Substitutions in a nanobody modelled against a TusA family sulfurtransferase

The target is a sulfurtransferase TusA family protein from Pseudomonadota.

Target sequence: MGLFNRKAAPTAAVSTAPAAQVTLEDGNTYTISRVVDVLGDSCPRPQLMTKKALNEAASGAVIEVKVDNPTSMEALPTVMAAVNGTHLATLKADRYWRVFVRKN

Starting nanobody, numbered sequentially rather than by an antibody scheme: QVQLVESGGALVQPGGSLRLSCAASGFTSRYYVHRWYRQAPGKEREWVAGIYSYGGSGKYEDSVKGRFTISRDDARNTVYLQMNSLKPEDTAVYYCAKTVYLPSESDKTYWGQGTQVTVSS

A model of the two together, with the target as the first chain:
């Protein structure tokens, strides 16, 4: 809630920003509960941080993982069973992937 | 300006086939998803199929799996819905929708005006 207070923002409106959302090819719009930023990381840190986030997540929570290591990106769906999670989609951005996973 | 135009809706017999087209113009984003929806009289609009711009193989609502195929022709900025083994319950207005992923804003969804598909014996 006070995350934007750590540095000056141009307008107060950004301090109460609405939750990020994504509409995927399955016709659903998901609210993103948490972003796991593992840009610049190599195996196994992206998988470990994703598992940690899913273990901490409430049922139904959707997590976006930002990853730029191709091997790590491809490995993320394979860890879902261990943490009772579901891989929803992987979207390519310019220099990284946006991997969306849900806690079951 | 951005525009989505559906075409290909027609009257067909049960068991028949149609191919719907959704021509997109004016879009510049590389990161988007196309979806097809349908709405029968007196019912809410329901999702039918979707395809992502990078490497998706398409996703389908359960009642149309194996009968409908979504595909795209990036050179023509057109998305298709191939509908086979049509049933009377497929009768609806079919809408295409395009969601673009914007780096600095919430995703933006654009809708076409719809094309009528009627399946009757």
């Amino acid at each position: 809630m006070g995350l934007f207070n750590r540095k000056a923002a141009p307008t107060a409106a950004v301090s109460t920003a609405p939750a990020a959302q994504v509409t995927l090819e399955d016709g659903n719009t998901y609210t993103i509960s948490r972003v796991v930023d593992v840009l610049g990381d190599s195996c196994p840190r992206p998988q470990l941080m994703t598992k940690k986030a899913l273990n901490e997540a409430a049922s139904g929570a959707v997590i976006e993982v930002k990853v730029d290591n191709p091997t790590s990106m491809e490995a993320l769906p394979t860890v879902m069973a261990a943490v009772n999670g579901t891989h929803l989609a992987t979207l390519k951005a310019d220099r990284y992937w946006r991997v969306f996973v849900r806690k079951n | 300006q951005v525009q989505l135009v559906e075409s290909g809706g027609a009257l067909v017999q049960p068991g028949g086939s149609l191919r719907l087209s959704c021509a997109a113009s004016g879009f510049t984003s590389r990161y988007y998803v196309h979806r097809w929806y349908r709405q029968a009289p007196g019912k809410e609009r329901e999702w039918v199929a979707g395809i992502y711009s990078y490497g998706g193989s398409g996703k389908y609502e359960d009642s149309v799996k194996g009968r409908f195929t979504i595909s795209r022709d990036d050179a023509r900025n057109t998305v298709y819905l191939q509908m086979n083994s049509l049933k009377p319950e497929d009768t609806a207005v079919y809408y295409c929708a395009k969601t673009v992923y914007l780096p600095s804003e919430s995703d933006k969804t654009y809708w076409g005006q719809g094309t009528q598909v009627t399946v009757s014996s």

All structures and binding outcomes described here are computed, and none comes from an experiment.

In round 1, V33K/Y101T in the binder is expected to lower affinity for the target. The substitutions put a positive charge in CDR1 and remove an aromatic ring from CDR3. Neither this variant nor the starting nanobody can be placed reliably on the target, so contacts cannot explain the result. The starting design remains the incumbent, the best design so far.

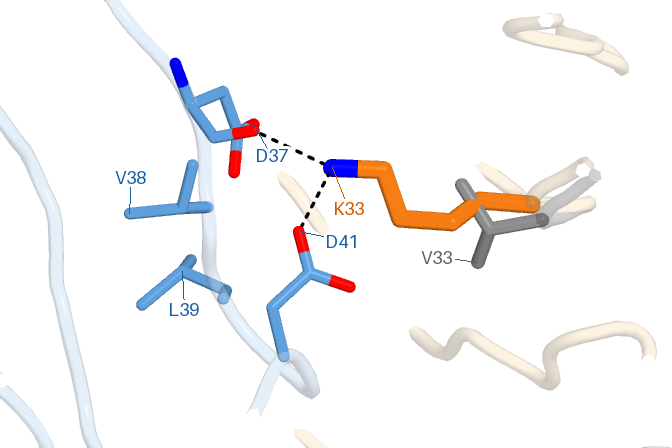
The V33K site is shown near target Asp37, Val38, Leu39 and Asp41, with the old side chain in gray, the new one in orange and target residues in blue. The close-ups each come from a single predicted structure, whose polar contacts are dashed; the text counts only contacts that most of the models share.

For round 2, our model estimates that R35K/T99N diminishes binding. Both substitutions are fairly conservative, keeping a positive charge at position 35 in CDR1 and a small polar group at position 99 in CDR3. The binding geometry is again too uncertain to suggest a cause, and the pair is dropped.

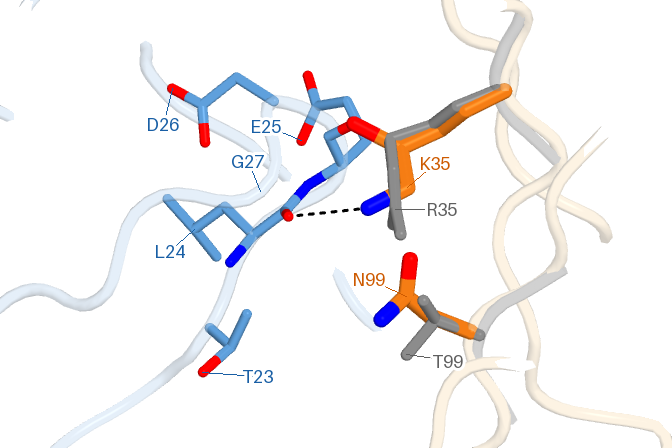
R35K/T99N is shown with target residues Thr23 to Gly27, the earlier binder overlaid on the variant's pose.

From what the model says, Y52F in round 3 likely diminishes binding. This CDR2 substitution keeps the ring and removes only the hydroxyl, which suggests that the hydroxyl is useful, although no partner can be assigned without a dependable structure. The binder keeps Tyr52.

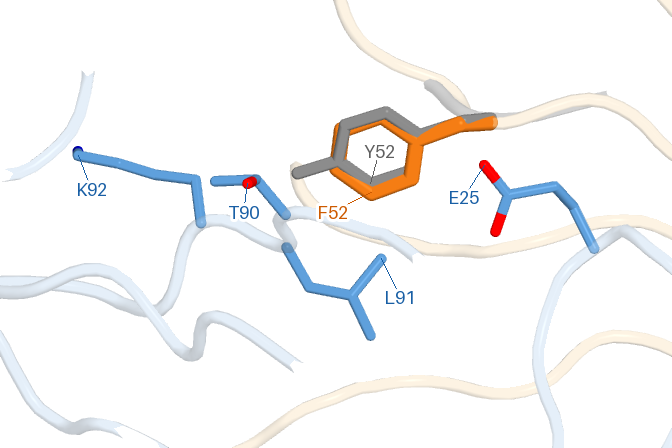
Y52F is shown with target Glu25, Thr90, Leu91 and Lys92, the earlier binder overlaid on the variant's pose.

Once D107E is introduced in round 4, the nanobody is predicted to become a much tighter binder. The complex, uncertain with Asp107, now takes a well-defined form. Glu107 in CDR3 lies against Val22 and Thr23 on a target strand and hydrogen-bonds to both the backbone and the side chain of Thr23. Since the charge is unchanged, the gain probably comes from the extra methylene, which gives the carboxylate more reach. This variant becomes the incumbent.

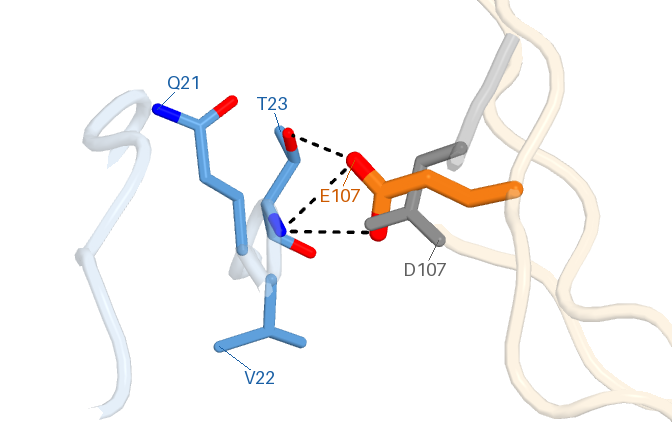
D107E is shown with target Gln21, Val22 and Thr23.

In round 5, the V33L/E105G variant is predicted to perform worse against the target than the incumbent. Binder Val33 rests against target Leu24 and Glu25, and the larger leucine also reaches Thr23. In CDR3, Glu105 forms a salt bridge with target Lys66, hydrogen-bonds to Tyr96 and lies along Arg98, whereas glycine only grazes Gln21 and Arg98. The binder also shifts, and its framework Trp47 loses a hydrogen bond to the target Glu25 backbone. Either substitution could be responsible, and neither is kept.

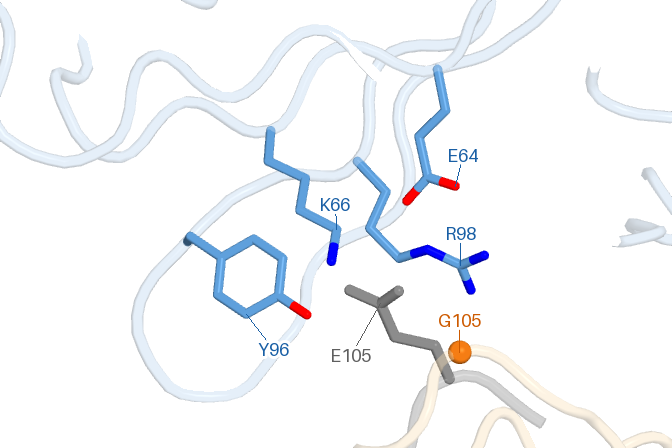
E105G is shown with target Glu64, Lys66, Tyr96 and Arg98.

Owing to H34M/G56S in round 6, the modelled complex strengthens. Position 34 in CDR1 makes no lasting target contact as either residue. In CDR2, Ser56 gives target Glu25 a hydrogen bond where glycine had no stable contact. Binder Tyr52 also settles against target Leu24 and Glu25, moving its hydrogen bond from the Lys92 backbone to that of Glu25. The serine hydroxyl is a plausible contributor, but an indirect effect of Met34 cannot be excluded. Both are carried forward.

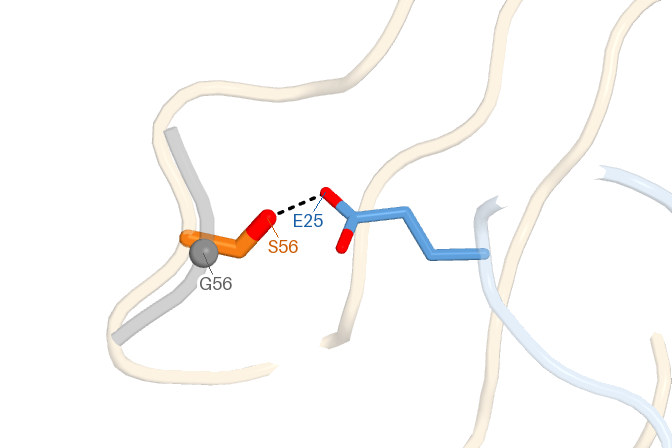
G56S is shown with target Glu25.

In round 7, V33R/Y52K in the binder is expected to lower affinity sharply. In the incumbent, Val33 and Tyr52 both touch target Glu25, and Tyr52 also covers Leu24 and Leu91. The variant has no reliable placement. Positive charges might seem suited to a nearby glutamate, but long charged chains probably fit poorly on this partly hydrophobic surface. The incumbent stands.

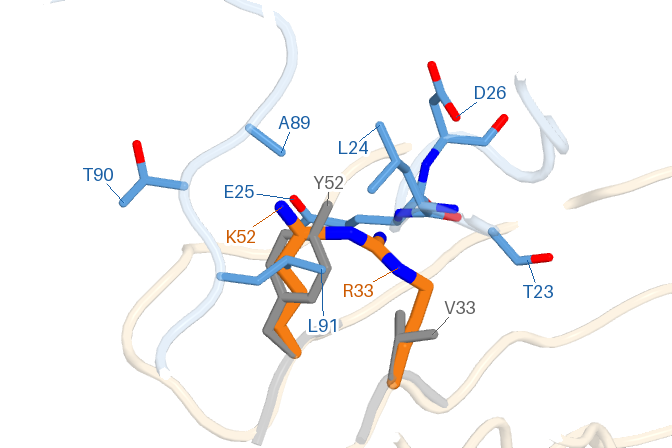
V33R/Y52K is overlaid on the earlier pose, with target residues including Leu24, Glu25 and Leu91.

For round 8, our model estimates that V33N/E107M greatly diminishes binding. Asparagine makes the binder's valine contact with target Glu25 polar. Methionine has roughly the reach of glutamate but cannot reproduce its hydrogen bonds to target Thr23. The complex is no longer well defined, which fits a need for polar chemistry at binder position 107, although the two effects cannot be separated. The pair is discarded.

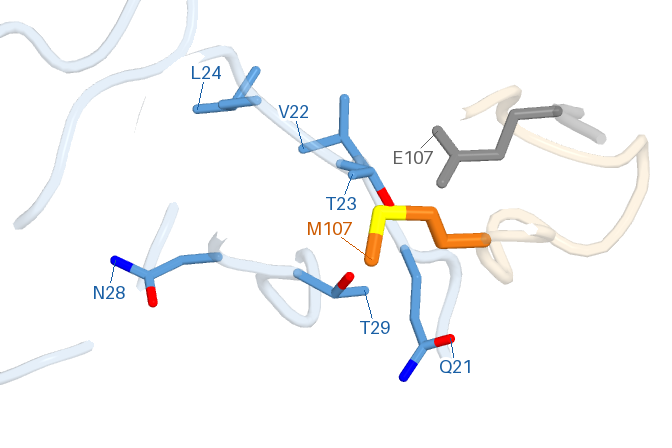
E107M is overlaid on the earlier pose, with target residues including Gln21, Val22, Thr23 and Leu24.

According to the model, V33F/S56R in round 9 likely diminishes binding by a wide margin. Binder Phe33 extends beyond target Glu25 to Leu24 and Leu91, while Arg56 gives up the serine's hydrogen bond to Glu25 and finds no steady partner. Elsewhere, binder Lys59 gains a salt bridge with target Glu25, but binder Arg30 loses one with Asp94, and Tyr52 leaves target Leu24. The added bulk may displace neighboring contacts. Neither substitution is retained.

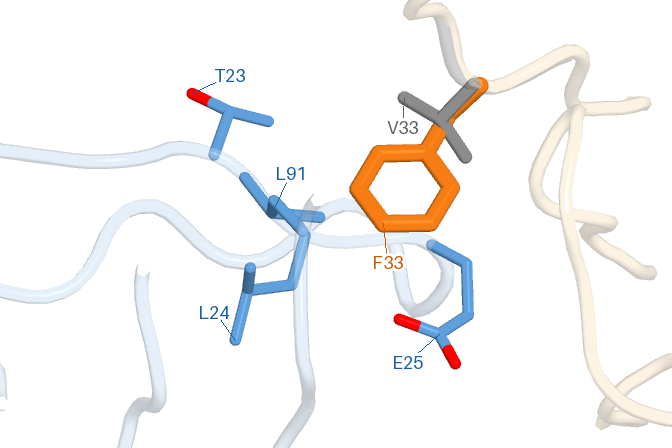
V33F is shown with target Thr23, Leu24, Glu25 and Leu91, the earlier binder overlaid on the variant's pose.

Once I51N is introduced in round 10, the nanobody is predicted to become a weaker binder. Both residues at this CDR2 position only brush target Glu25, so direct contact explains little. The adjacent Tyr52, however, withdraws from target Leu24 and Glu25 and bonds to the Lys92 backbone. Hydrophobic Ile51 may support the shape of the loop, and it stays.

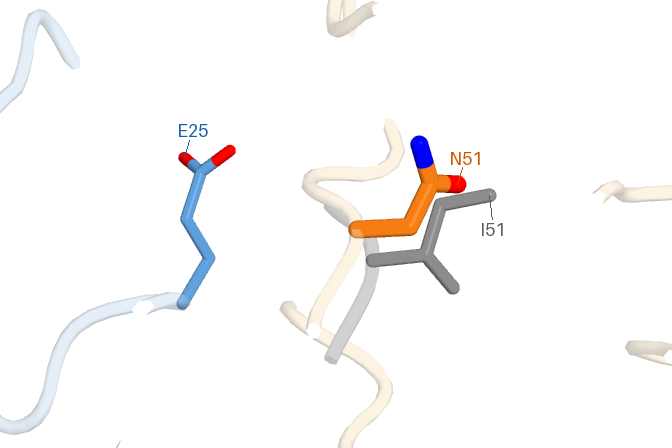
I51N is shown with target Glu25.

In round 11, the Y31W/Y101D variant is predicted to perform far worse than the incumbent. Tyr31 in CDR1 lies across target Lys92, Ala93 and Asp94 and hydrogen-bonds to Asp94. Binder Tyr101 rests on target Leu91 and bonds to the Thr23 backbone. With a bulkier ring at the first site and a short acid at the second, the model finds no convincing arrangement. Losing either tyrosine could account for this, and both are kept.

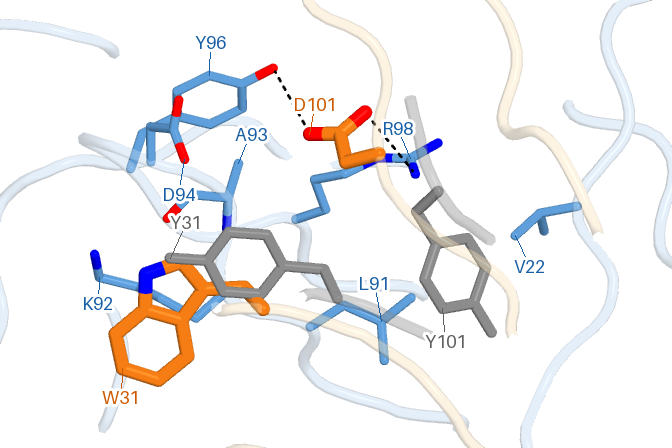
Y31W/Y101D is shown with target residues including Leu91, Lys92, Ala93 and Asp94.

With Y31F/E105R in round 12, the modelled complex stays about as strong as before. Binder Phe31 preserves the packing from target Lys92 to Asp94 without the hydrogen bond. Binder Glu105 pairs with target Lys66 but sits near the like-charged Glu64, while Arg105 pairs with Glu64 but sits near the like-charged Arg98. This mixed patch therefore seems to accept either charge, though the two substitutions could also offset each other. The incumbent is unchanged.

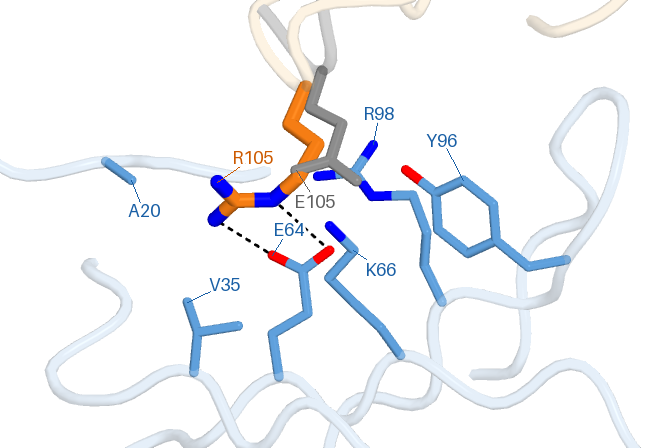
E105R is shown with target residues including Glu64, Lys66, Tyr96 and Arg98.

In round 13, E105G/E107D in the binder is expected to lower affinity substantially. Gly105 abandons target Lys66, Tyr96 and Arg98 and merely skims Gln21. Binder Asp107 still bonds to the target Thr23 backbone and adds a main-chain hydrogen bond with Ala17, but loses the bond to the Thr23 side chain and the packing against Val22 and Thr23. Binder Ser56 also releases target Glu25. Shortening both CDR3 residues appears to loosen the wider interface, and the variant is set aside.

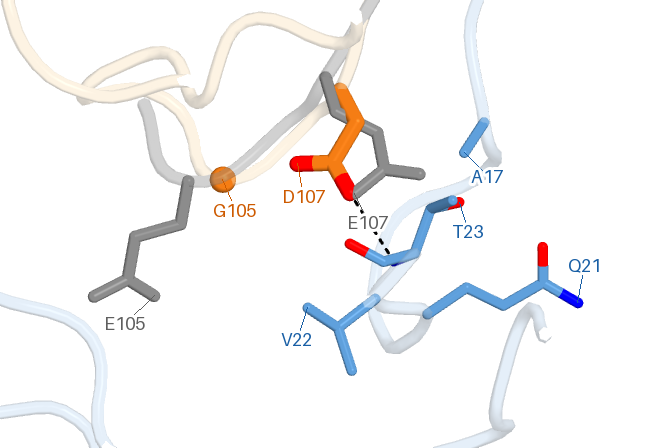
E105G/E107D is shown with target Ala17, Gln21, Val22 and Thr23, the earlier binder overlaid on the variant's pose.

For round 14, our model estimates that R35Y/G55S boosts binding. Where binder Arg35 leans on target Thr23, Tyr35 lies against Leu24 and Glu25 and hydrogen-bonds to the Leu24 backbone. Ser55 in CDR2 makes only glancing contact with target Glu25, where glycine had no steady contact, and binder Tyr52 switches its hydrogen bond to the target Lys92 backbone. A ring that combines packing with a backbone bond plausibly suits this strand, although neither substitution is tested alone. Both enter the incumbent.

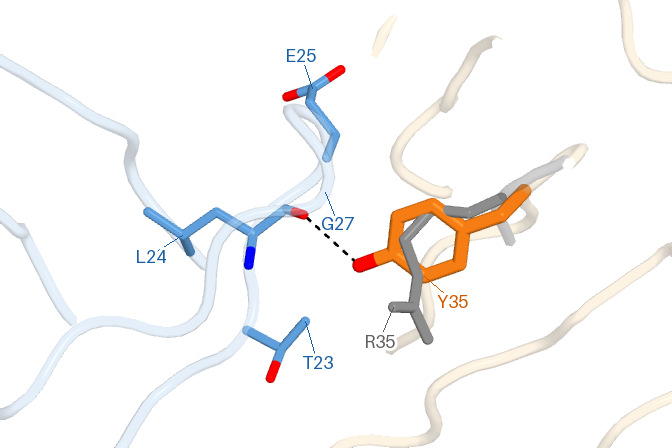
R35Y is shown with target Thr23, Leu24, Glu25 and Gly27.

From what the model says, Y101V in round 15 likely diminishes binding severely. Binder Tyr101 spans from target Leu91 to the Thr23 backbone, whereas valine makes only a faint contact with Arg98. Binder Glu105 also slips off Arg98, and a new hydrogen bond from Ser55 to target Glu25 does not compensate. Valine is hydrophobic but presumably lacks the reach and polar tip this site needs. Tyr101 is retained.

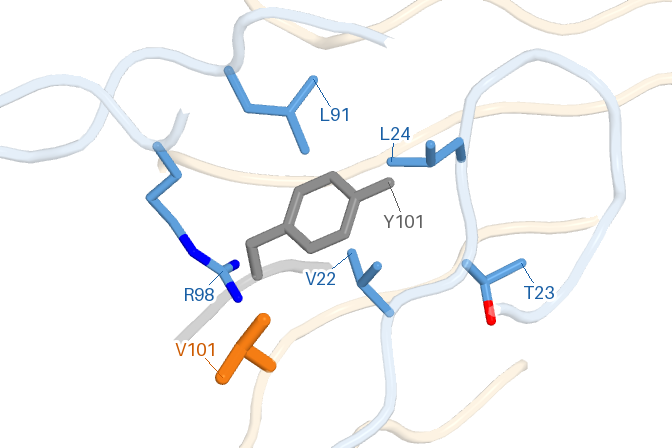
Y101V is shown with target Val22, Thr23, Leu24, Leu91 and Arg98.

Once Y101E is introduced in round 16, the nanobody is predicted to become a much weaker binder. The tyrosine's contacts with target Thr23 and Leu91 give way to a complex that cannot be modelled reliably. Glutamate is longer than valine and can accept hydrogen bonds, but a carboxylate is probably a poor replacement for a ring beside Leu91. The substitution is dropped.

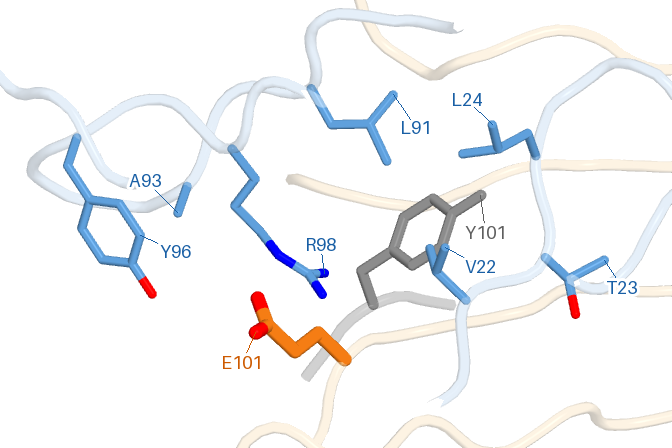
Y101E is shown with target residues including Thr23, Leu91, Tyr96 and Arg98.

In round 17, the V33L/Y35R variant is predicted to perform worse than the incumbent. Binder Leu33 spreads from target Glu25 onto Thr23 and Leu24. Arg35 loses the tyrosine's packing and backbone hydrogen bond, and only brushes target Thr23, Leu24 and Gly27. Binder Ser55 gains a hydrogen bond to target Glu25. The result is consistent with a benefit from Tyr35, but leucine also appears in the weaker variant of round 5 and may share the cost. Neither is adopted.

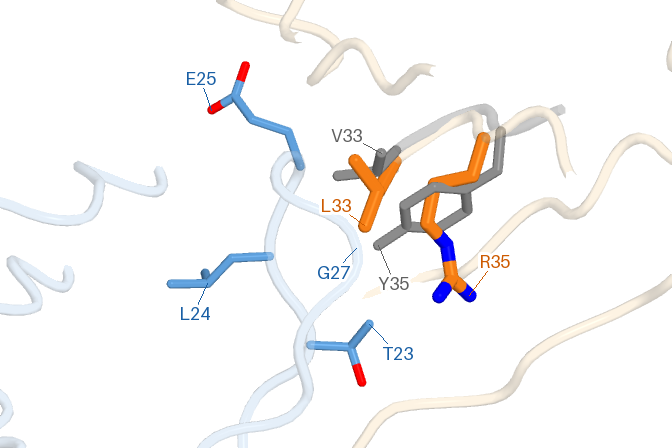
V33L/Y35R is shown with target Thr23, Leu24, Glu25 and Gly27.

Owing to V33E in round 18, the modelled complex weakens greatly. Binder Val33 sits directly against target Glu25, and with glutamate in its place no dependable binding mode remains. Repulsion between the carboxylates and the cost of burying a charge are both likely causes. The latter would also fit the lysine and arginine variants at this position. Val33 stays.

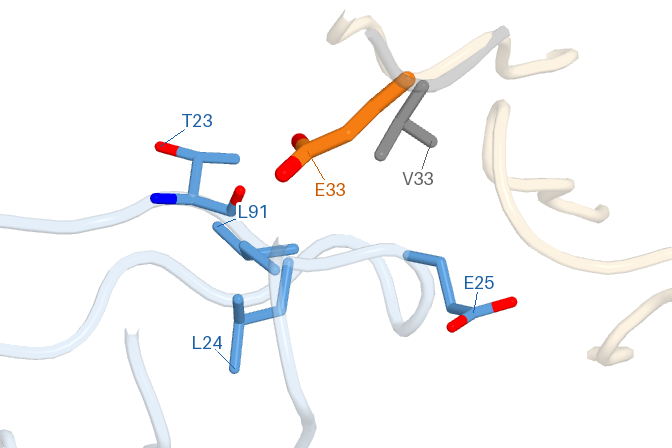
V33E is overlaid on the earlier pose, with target Thr23, Leu24, Glu25 and Leu91.

The best design overall is the incumbent from round 14, which carries H34M/R35Y/G55S/G56S/D107E. It is predicted to bind far better than the starting nanobody, and its interface is modelled with confidence.

Final sequence: QVQLVESGGALVQPGGSLRLSCAASGFTSRYYVMYWYRQAPGKEREWVAGIYSYSSSGKYEDSVKGRFTISRDDARNTVYLQMNSLKPEDTAVYYCAKTVYLPSESEKTYWGQGTQVTVSS

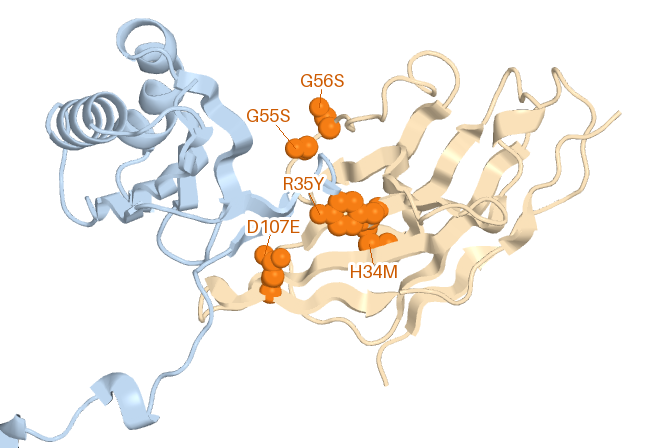
The whole final complex is shown with the target in pale blue, the binder in pale orange and the side chains that differ from the start as orange spheres.

The predictions favor a binder that grips the target segments Val22 to Glu25 and Leu91 to Asp94 with side chains that both pack and hydrogen-bond, often to the backbone. The clearest preferences, each isolated by single substitutions, are glutamate at binder position 107, long enough to engage target Thr23 fully, and tyrosine at 101, bridging target Leu91 and the Thr23 backbone. Tyrosine is also favored at 52, against target Leu91 and Lys92, and less certainly at 35, against Leu24 and Glu25. Around target Glu25, the favored arrangement has a compact, nonpolar Val33 alongside binder Trp47 and Lys59, with small serines at 55 and 56 and hydrophobic Ile51 nearby. Binder Tyr31 and Tyr54 add aromatic packing at target Lys92. On the evidence of a paired substitution, position 31 also accepts phenylalanine and position 105 accepts a long side chain of either charge.

The predictions argue against shortening Glu107, replacing Tyr101 with a small or acidic residue, removing the Tyr52 hydroxyl or putting polar asparagine at 51. They also disfavor glycine at 105 and larger, polar or charged residues at 33, although among these only V33E is tested on its own.